Substitutions in a minibinder against a bacterial pyrophosphokinase

The target was 2-amino-4-hydroxy-6-hydroxymethyldihydropteridine pyrophosphokinase from Gammaproteobacteria.

Target sequence: MAQVFVSIGSNQQRRKHIQAGITRLGQRLPDLLISPVYETAAVGFEGDPFLNLVIGFESDESPEALNEWFKAIEIEQGRQQGGKKFAPRTLDLDLLLYGDRVQAQQGLQLPRDEIEKYAFVLQPLADIVPDGVYPGRDQTFAEMWAAALAQGTMMPGQRIEWMPVTANDR

Starting binder sequence: MEELIDFFKSQGFELVRERISEDSAIYVFRKDVLGVTLQVQFYYKNGKIDYVFMYAVVYDDSPEAQRVVEEFKALFEELLEALRR

The two are predicted to dock like this:
Amino acid sequence: MAQVFVSIGSNQQRRKHIQAGITRLGQRLPDLLISPVYETAAVGFEGDPFLNLVIGFESDESPEALNEWFKAIEIEQGRQQGGKKFAPRTLDLDLLLYGDRVQAQQGLQLPRDEIEKYAFVLQPLADIVPDGVYPGRDQTFAEMWAAALAQGTMMPGQRIEWMPVTANDR
Amino acid sequence: MEELIDFFKSQGFELVRERISEDSAIYVFRKDVLGVTLQVQFYYKNGKIDYVFMYAVVYDDSPEAQRVVEEFKALFEELLEALRR
Repeated sequence: MAQVFVSIGSNQQRRKHIQAGITRLGQRLPDLLISPVYETAAVGFEGDPFLNLVIGFESDESPEALNEWFKAIEIEQGRQQGGKKFAPRTLDLDLLLYGDRVQAQQGLQLPRDEIEKYAFVLQPLADIVPDGVYPGRDQTFAEMWAAALAQGTMMPGQRIEWMPVTANDR
Repeated sequence: MEELIDFFKSQGFELVRERISEDSAIYVFRKDVLGVTLQVQFYYKNGKIDYVFMYAVVYDDSPEAQRVVEEFKALFEELLEALRR
């Protein structure tokens, strides 16, 4: 089994879509490790703010099979939210890590380079696996986060309080 | 830490996952009720609760399942208020 980490993001009906994504993952993987949820403003143009988080789980599935599953969830959420002629991409599931695998070919990027680039990926990842080591290095995610803060290349995100969305919440 | 674990066990939850690091810890509690899996996850940093996450997985969409989730949400809202003090 491999330790898998996935970035989740949404900027349209964010709580409902993120909850639906977590539900679909949890129906297959009931003991998910789920990071704090962060809000980030749309960068450099008009757009709704994002909610971002990272989820961890163990899997025997290949990275390719996981990506197929994530794509199916993304399509389902767009179509289930009323997209008829075309499905908006309202939920993003991005594979970040697959055990110690290092691969940059054929549509896979492991580790995902966004881990090194964006606080909305690195901060939640460091929250749930601070002692994990970036594959191919001897640096932990906590050390990467601390370095990014010290260098001023990343800023802490704004955590939000999370609770399940129910029919009564509309 | 031990008080929180005992509390959730008294409510029928089971500790199903933990991750302990030098200055942080994460605990995941789970309860299965009427086709619903309830989970709450606690993050500790330097011996204090830093963040709490809760979610529900509904396998059978029914009025009973929705009531279970609403009850869980209400319980958790009370817990969050207590933690803010």

All structures and all changes in binding described here were computed, and none was checked by measurement.

The first design made the binder substitutions S21T, D50E and Y51F. Loop residue S21 had grazed target P130 and D131. On strand 4, D50 had formed a salt bridge with target R159, while Y51 lay against P36 and R159 and hydrogen-bonded to the backbone of V37 and I160. The design was predicted to bind more weakly than the start. T21 touched D131, but E50 hardly reached R159 and F51, lacking a hydroxyl, kept only P36. Losing these polar contacts together probably hurt.

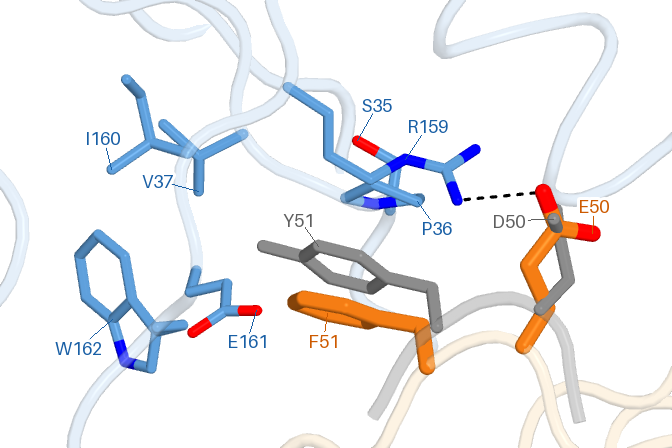
Y51F and D50E near target P36, V37, R159 and I160, with old side chains gray, new ones orange and target residues blue. Dashes in these pictures mark polar contacts in a single prediction; a bond that most other predictions lack is treated as absent in the text.

Next came Q39F, F42L and Y51D. On strand 3, Q39 had brushed target D31 and L32 and F42 had no stable target contact, whereas Y51 had its backbone hydrogen bonds. Predicted binding was about unchanged. F39 and L42 added little at the interface. D51 gave up the hydrogen bonds and sat near the like-charged target E161, but its salt bridge with R159 may have compensated.

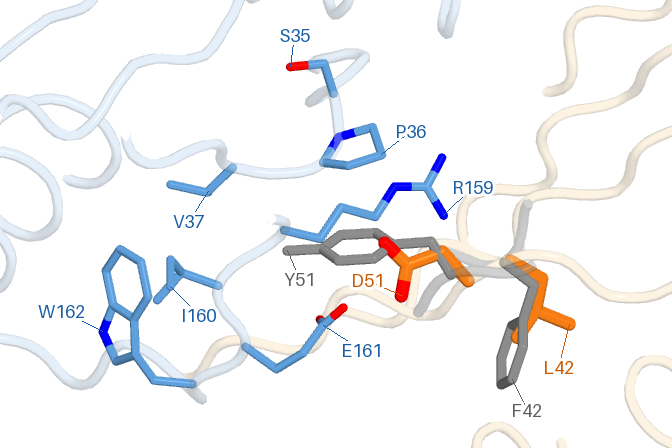
Y51D and F42L, with target P36, R159 and E161.

R17M and R19N replaced arginines on strand 1. R17 had hydrogen-bonded to the backbone of target D31 and touched L33; R19 had contacted I128 and V129 and paired with D131. This was a poorer predicted binder. M17 lay against D31 and L33 without the hydrogen bond, and N19 kept only a bond to the I128 backbone. Removing positive charge beside these aspartates was a plausible cause.

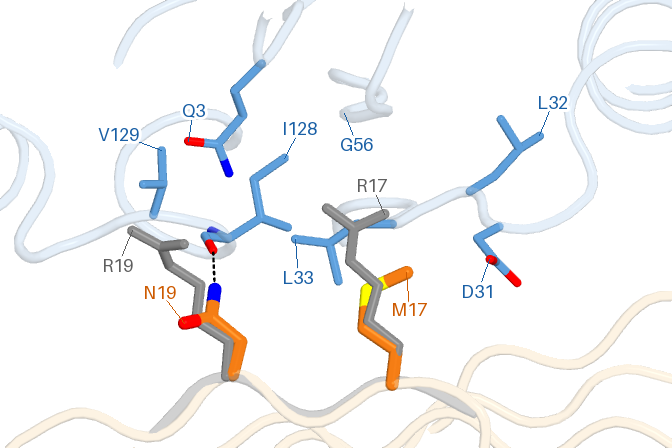
R17M and R19N, with target D31, L33, I128 and V129.

I26M and E77Q altered a strand 2 residue resting on target I128 and a helix 2 residue resting on M163. The design underperformed badly in silico. M26 touched L33 instead, Q77 left the interface, and binder V16, R17 and R19 each lost a contact. Strand 1 may have loosened, though neither substitution could be blamed alone.

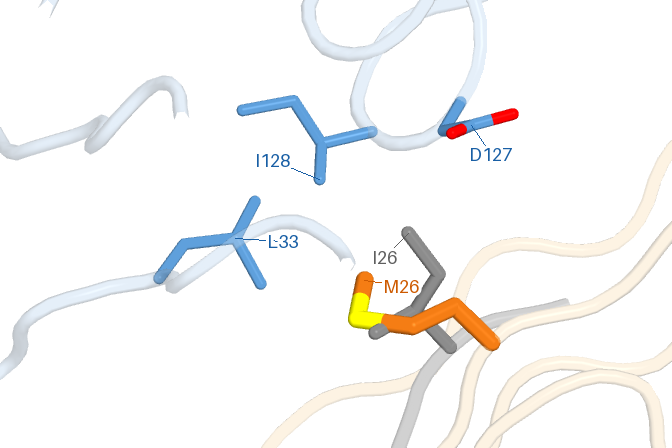
I26M, with target L33, D127 and I128.

Another design combined Y43W, Y59E and K73E. Y43, on strand 3, had hydrogen-bonded to the backbone of target I34 and S35, loop residue Y59 had leaned on Q27, and K73, on helix 2, had touched M163 and paired with D169. By the model, it was far less likely to bind. W43 touched P36 and D127 without those bonds, and E59 lost contact. E73 reached P164 and T166, but its reversed charge ruled out the D169 salt bridge, a likely part of the cost.

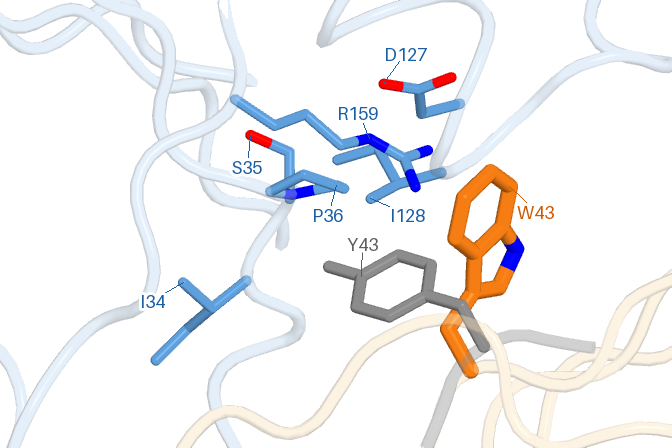
Y43W, with target I34, S35, P36 and D127.

S21P and K73A changed the serine near target P130 and the lysine paired with D169. Predicted binding was much weaker. P21 settled against P130, A73 scarcely touched P164, and binder M54 lost target M163. This again suggested that the lysine mattered, although proline could also have strained the loop.

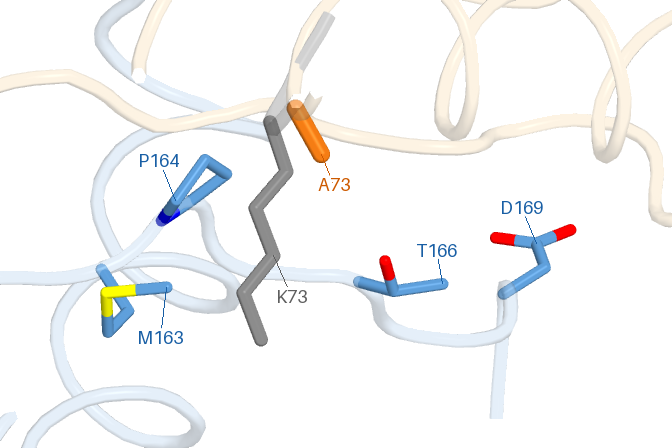
K73A, with target M163, P164 and D169.

Q41N, Y43L and L80K came next. Q41, on strand 3, had hydrogen-bonded to the backbone of target I34, as had Y43, and L80, on helix 2, had rested against E161. The design outperformed the start in silico and became the current lead. N41 preserved its bond, L43 touched P36 and D127, and K80 formed a salt bridge with E161. Placing a positive charge beside that glutamate may have helped, and the hydrogen bonds of Y43 appeared dispensable.

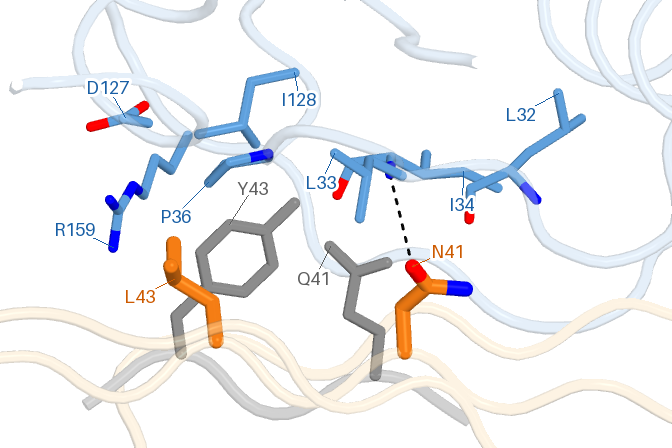
Y43L and Q41N, with target I34, P36 and D127.

In the current lead, M54 on strand 4 and F72 on helix 2 both lay against target P164. Substituting M54F and F72Y gave an equally good predicted binder, and neither was kept. F54 retained P164 while Y72 lost it. New contacts from binder K73 and E77 to target P164 and M163, respectively, perhaps offset that loss.

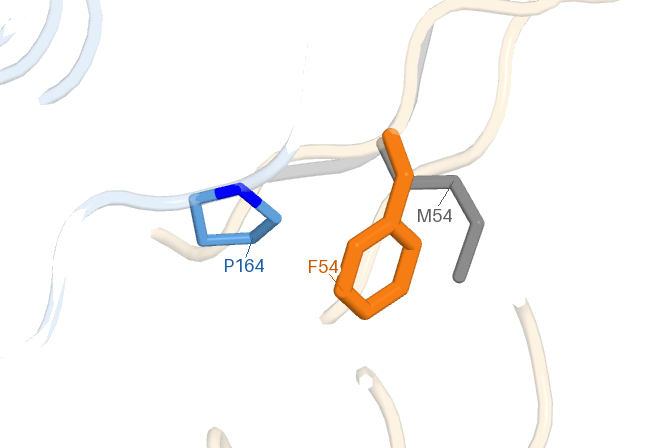
M54F, with target P164.

The following design carried R17H, N41M and L43R. R17 and N41 had hydrogen-bonded to the backbone of target D31 and I34, respectively, and L43 had touched P36 and D127. It was predicted to bind far more weakly than the current lead. H17 and M41 kept nonpolar contacts but lost those bonds. R43 paired with D127, but binder K45 lost its own salt bridge to that residue, and R43 sat close to the positive target R159. Lost hydrogen bonds and charge repulsion could both have contributed.

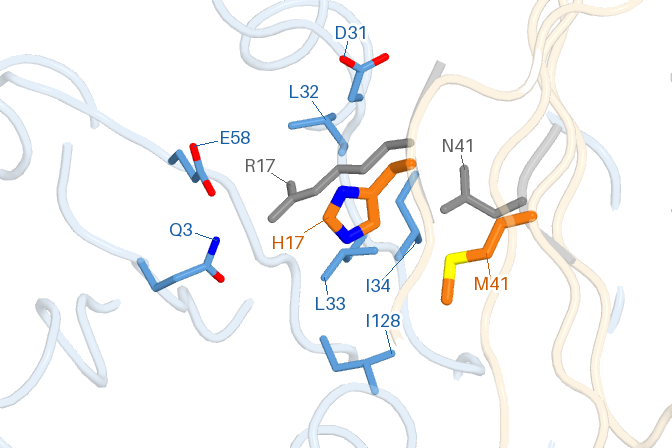
R17H and N41M, with target D31, L33 and I34.

R17K and F76Y changed the arginine beside target D31 and L33 and a helix 2 phenylalanine lying along W162, M163 and P164. The model found the design about as likely to bind as the current lead, which stayed. K17 lost the backbone hydrogen bond but kept its charge and neighbors, and Y76 covered the same patch. Preserving charge and ring seemed sufficient.

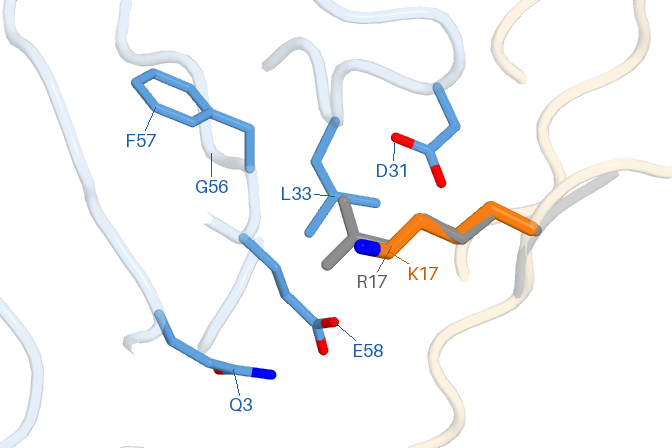
R17K, with target D31 and L33.

S24N, N41M and Y55V were then combined. S24, on strand 2, had grazed target D127 and P130, N41 had bonded to I34, and Y55, on strand 4, had covered I22 and I34. The result was a much poorer predicted binder. N24 touched P130, M41 again lacked the hydrogen bond, and V55 touched P164 instead of its old partners. Binder Y51 and F53 lost contacts too, suggesting that removing the large ring unsettled strand 4, though N41M may have shared the blame.

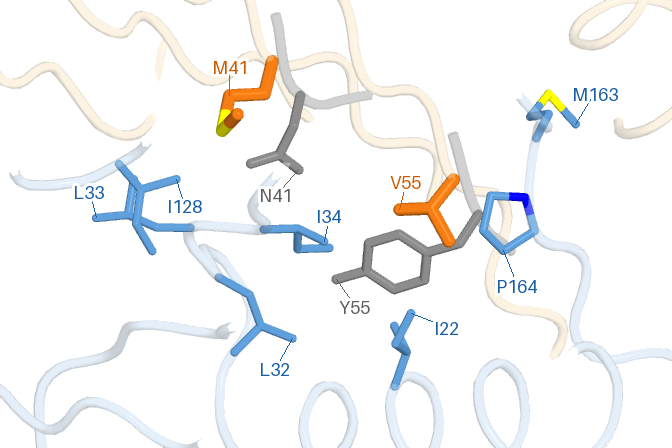
Y55V and N41M, with target I22, I34 and P164.

V57I and F76W enlarged two nonpolar residues. V57, on strand 4, had touched target T23 and Q27, and F76 had lain along W162 to P164. Predicted to bind more tightly, this design became the current lead. I57 also reached G26, and W76 extended to E161. The broader packing probably outweighed the loss of the salt bridge between binder K80 and target E161.

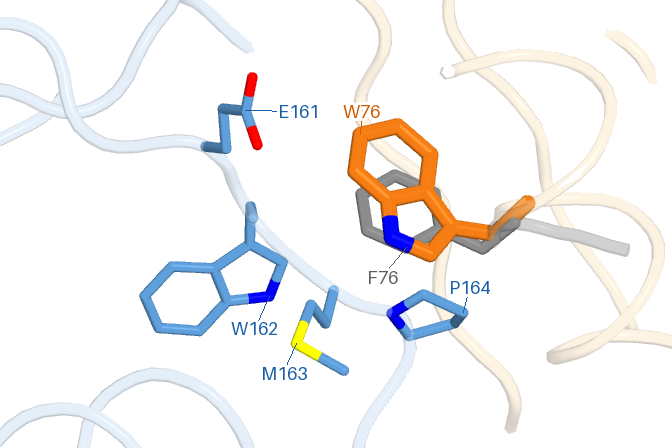
F76W, with target E161, W162, M163 and P164.

F42L and V52I involved residues largely outside the interface: F42 had no lasting target contact, and V52, on strand 4, only brushed target W162. The design was more likely to bind, by the model, and took over as the current lead. Neither new residue gained a contact, so the interface did not explain the result; packing within the binder might have improved.

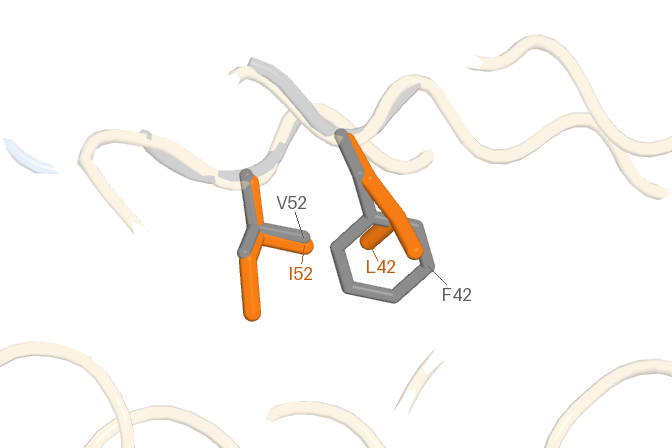
V52I and F42L, with no target residue close enough to be drawn.

M54V and K73E replaced two residues touching target P164, of which K73 also paired with D169. The design underperformed the current lead in silico. V54 and E73 made only glancing contacts, and binder W76 lost P164. The shorter side chain and the missing salt bridge were both plausible causes.

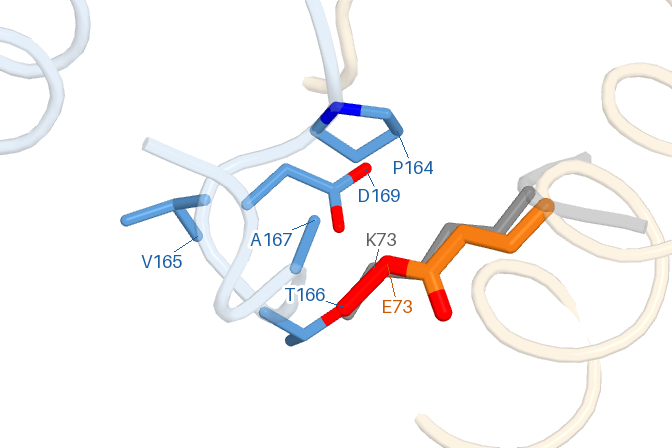
K73E, with target P164, T166 and D169.

M54V was also paired with R17K, again changing the residues against target P164 and against D31 and L33. Predicted binding weakened. K17 kept its contacts, but V54 shifted to M163, binder W76 lost P164, and K73 lost its salt bridge with target D169. Since R17K had been tolerated earlier, M54V was the likelier cause: methionine or phenylalanine may have filled a space that valine could not.

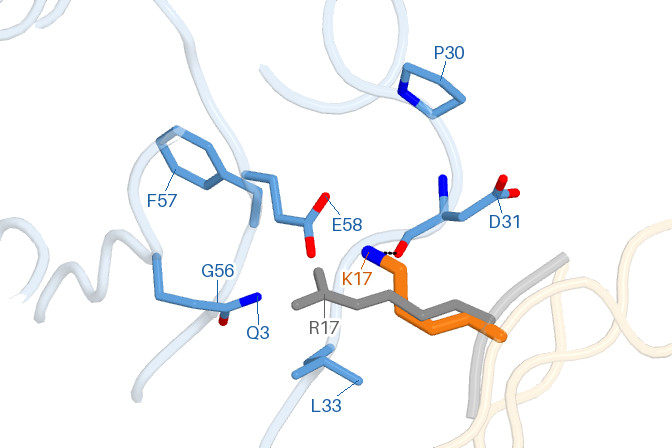
R17K, with target D31 and L33.

I20R and S21A changed the end of strand 1 and the adjoining loop, where I20 had grazed target D131 and S21 had hydrogen-bonded to it. The design performed about as well in silico, and the current lead stayed. R20 formed no salt bridge, while A21 lay against P130 and D131, suggesting that the serine's bond was expendable.

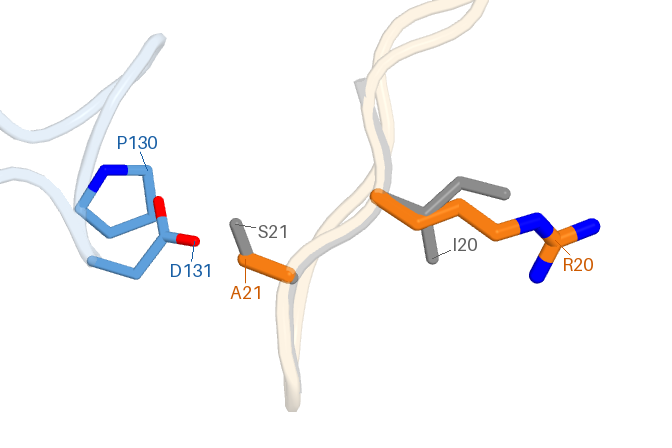
S21A and I20R, with target P130 and D131.

The best design carried Q41N, F42L, Y43L, V52I, V57I, F76W and L80K. It was a far better predicted binder than the start, with a confidently modelled interface.

Final binder sequence: MEELIDFFKSQGFELVRERISEDSAIYVFRKDVLGVTLQVNLLYKNGKIDYIFMYAIVYDDSPEAQRVVEEFKALWEELKEALRR

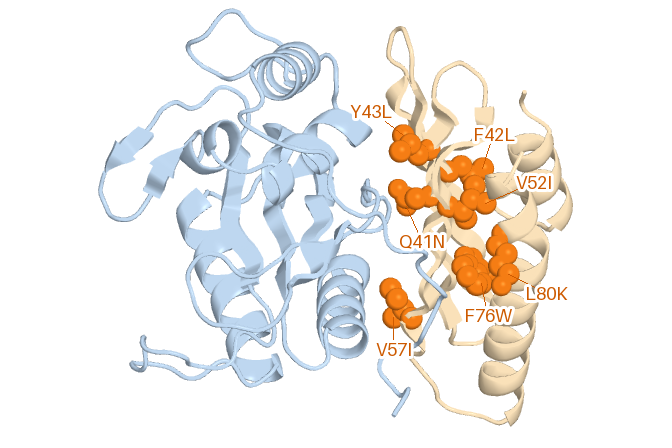
The final complex, with the target pale blue, the binder pale orange and side chains that differ from the start as orange spheres.

For this target, the predictions favored broad nonpolar packing supported by polar contacts, although most substitutions were only tested in groups. Binder F53, which was never varied, and Y55 covered target I22 and I34, while I57 fitted against T23, G26 and Q27. Along target E161 to P164, the model favored an aromatic residue at binder position 76, with tryptophan in the best design, and methionine or phenylalanine at 54. Leucine suited position 43, beside target P36.

The favored polar residues were a hydrogen-bonding amide at binder position 41 for the target I34 backbone, D50 and a polar residue at 51 near target R159, and positive side chains at 17, 19 and 73 for target D31, D131 and D169. The predictions argued against removing those charges, placing methionine at 41, shrinking 54 or 55 to valine, or putting an arginine at 43 near target R159.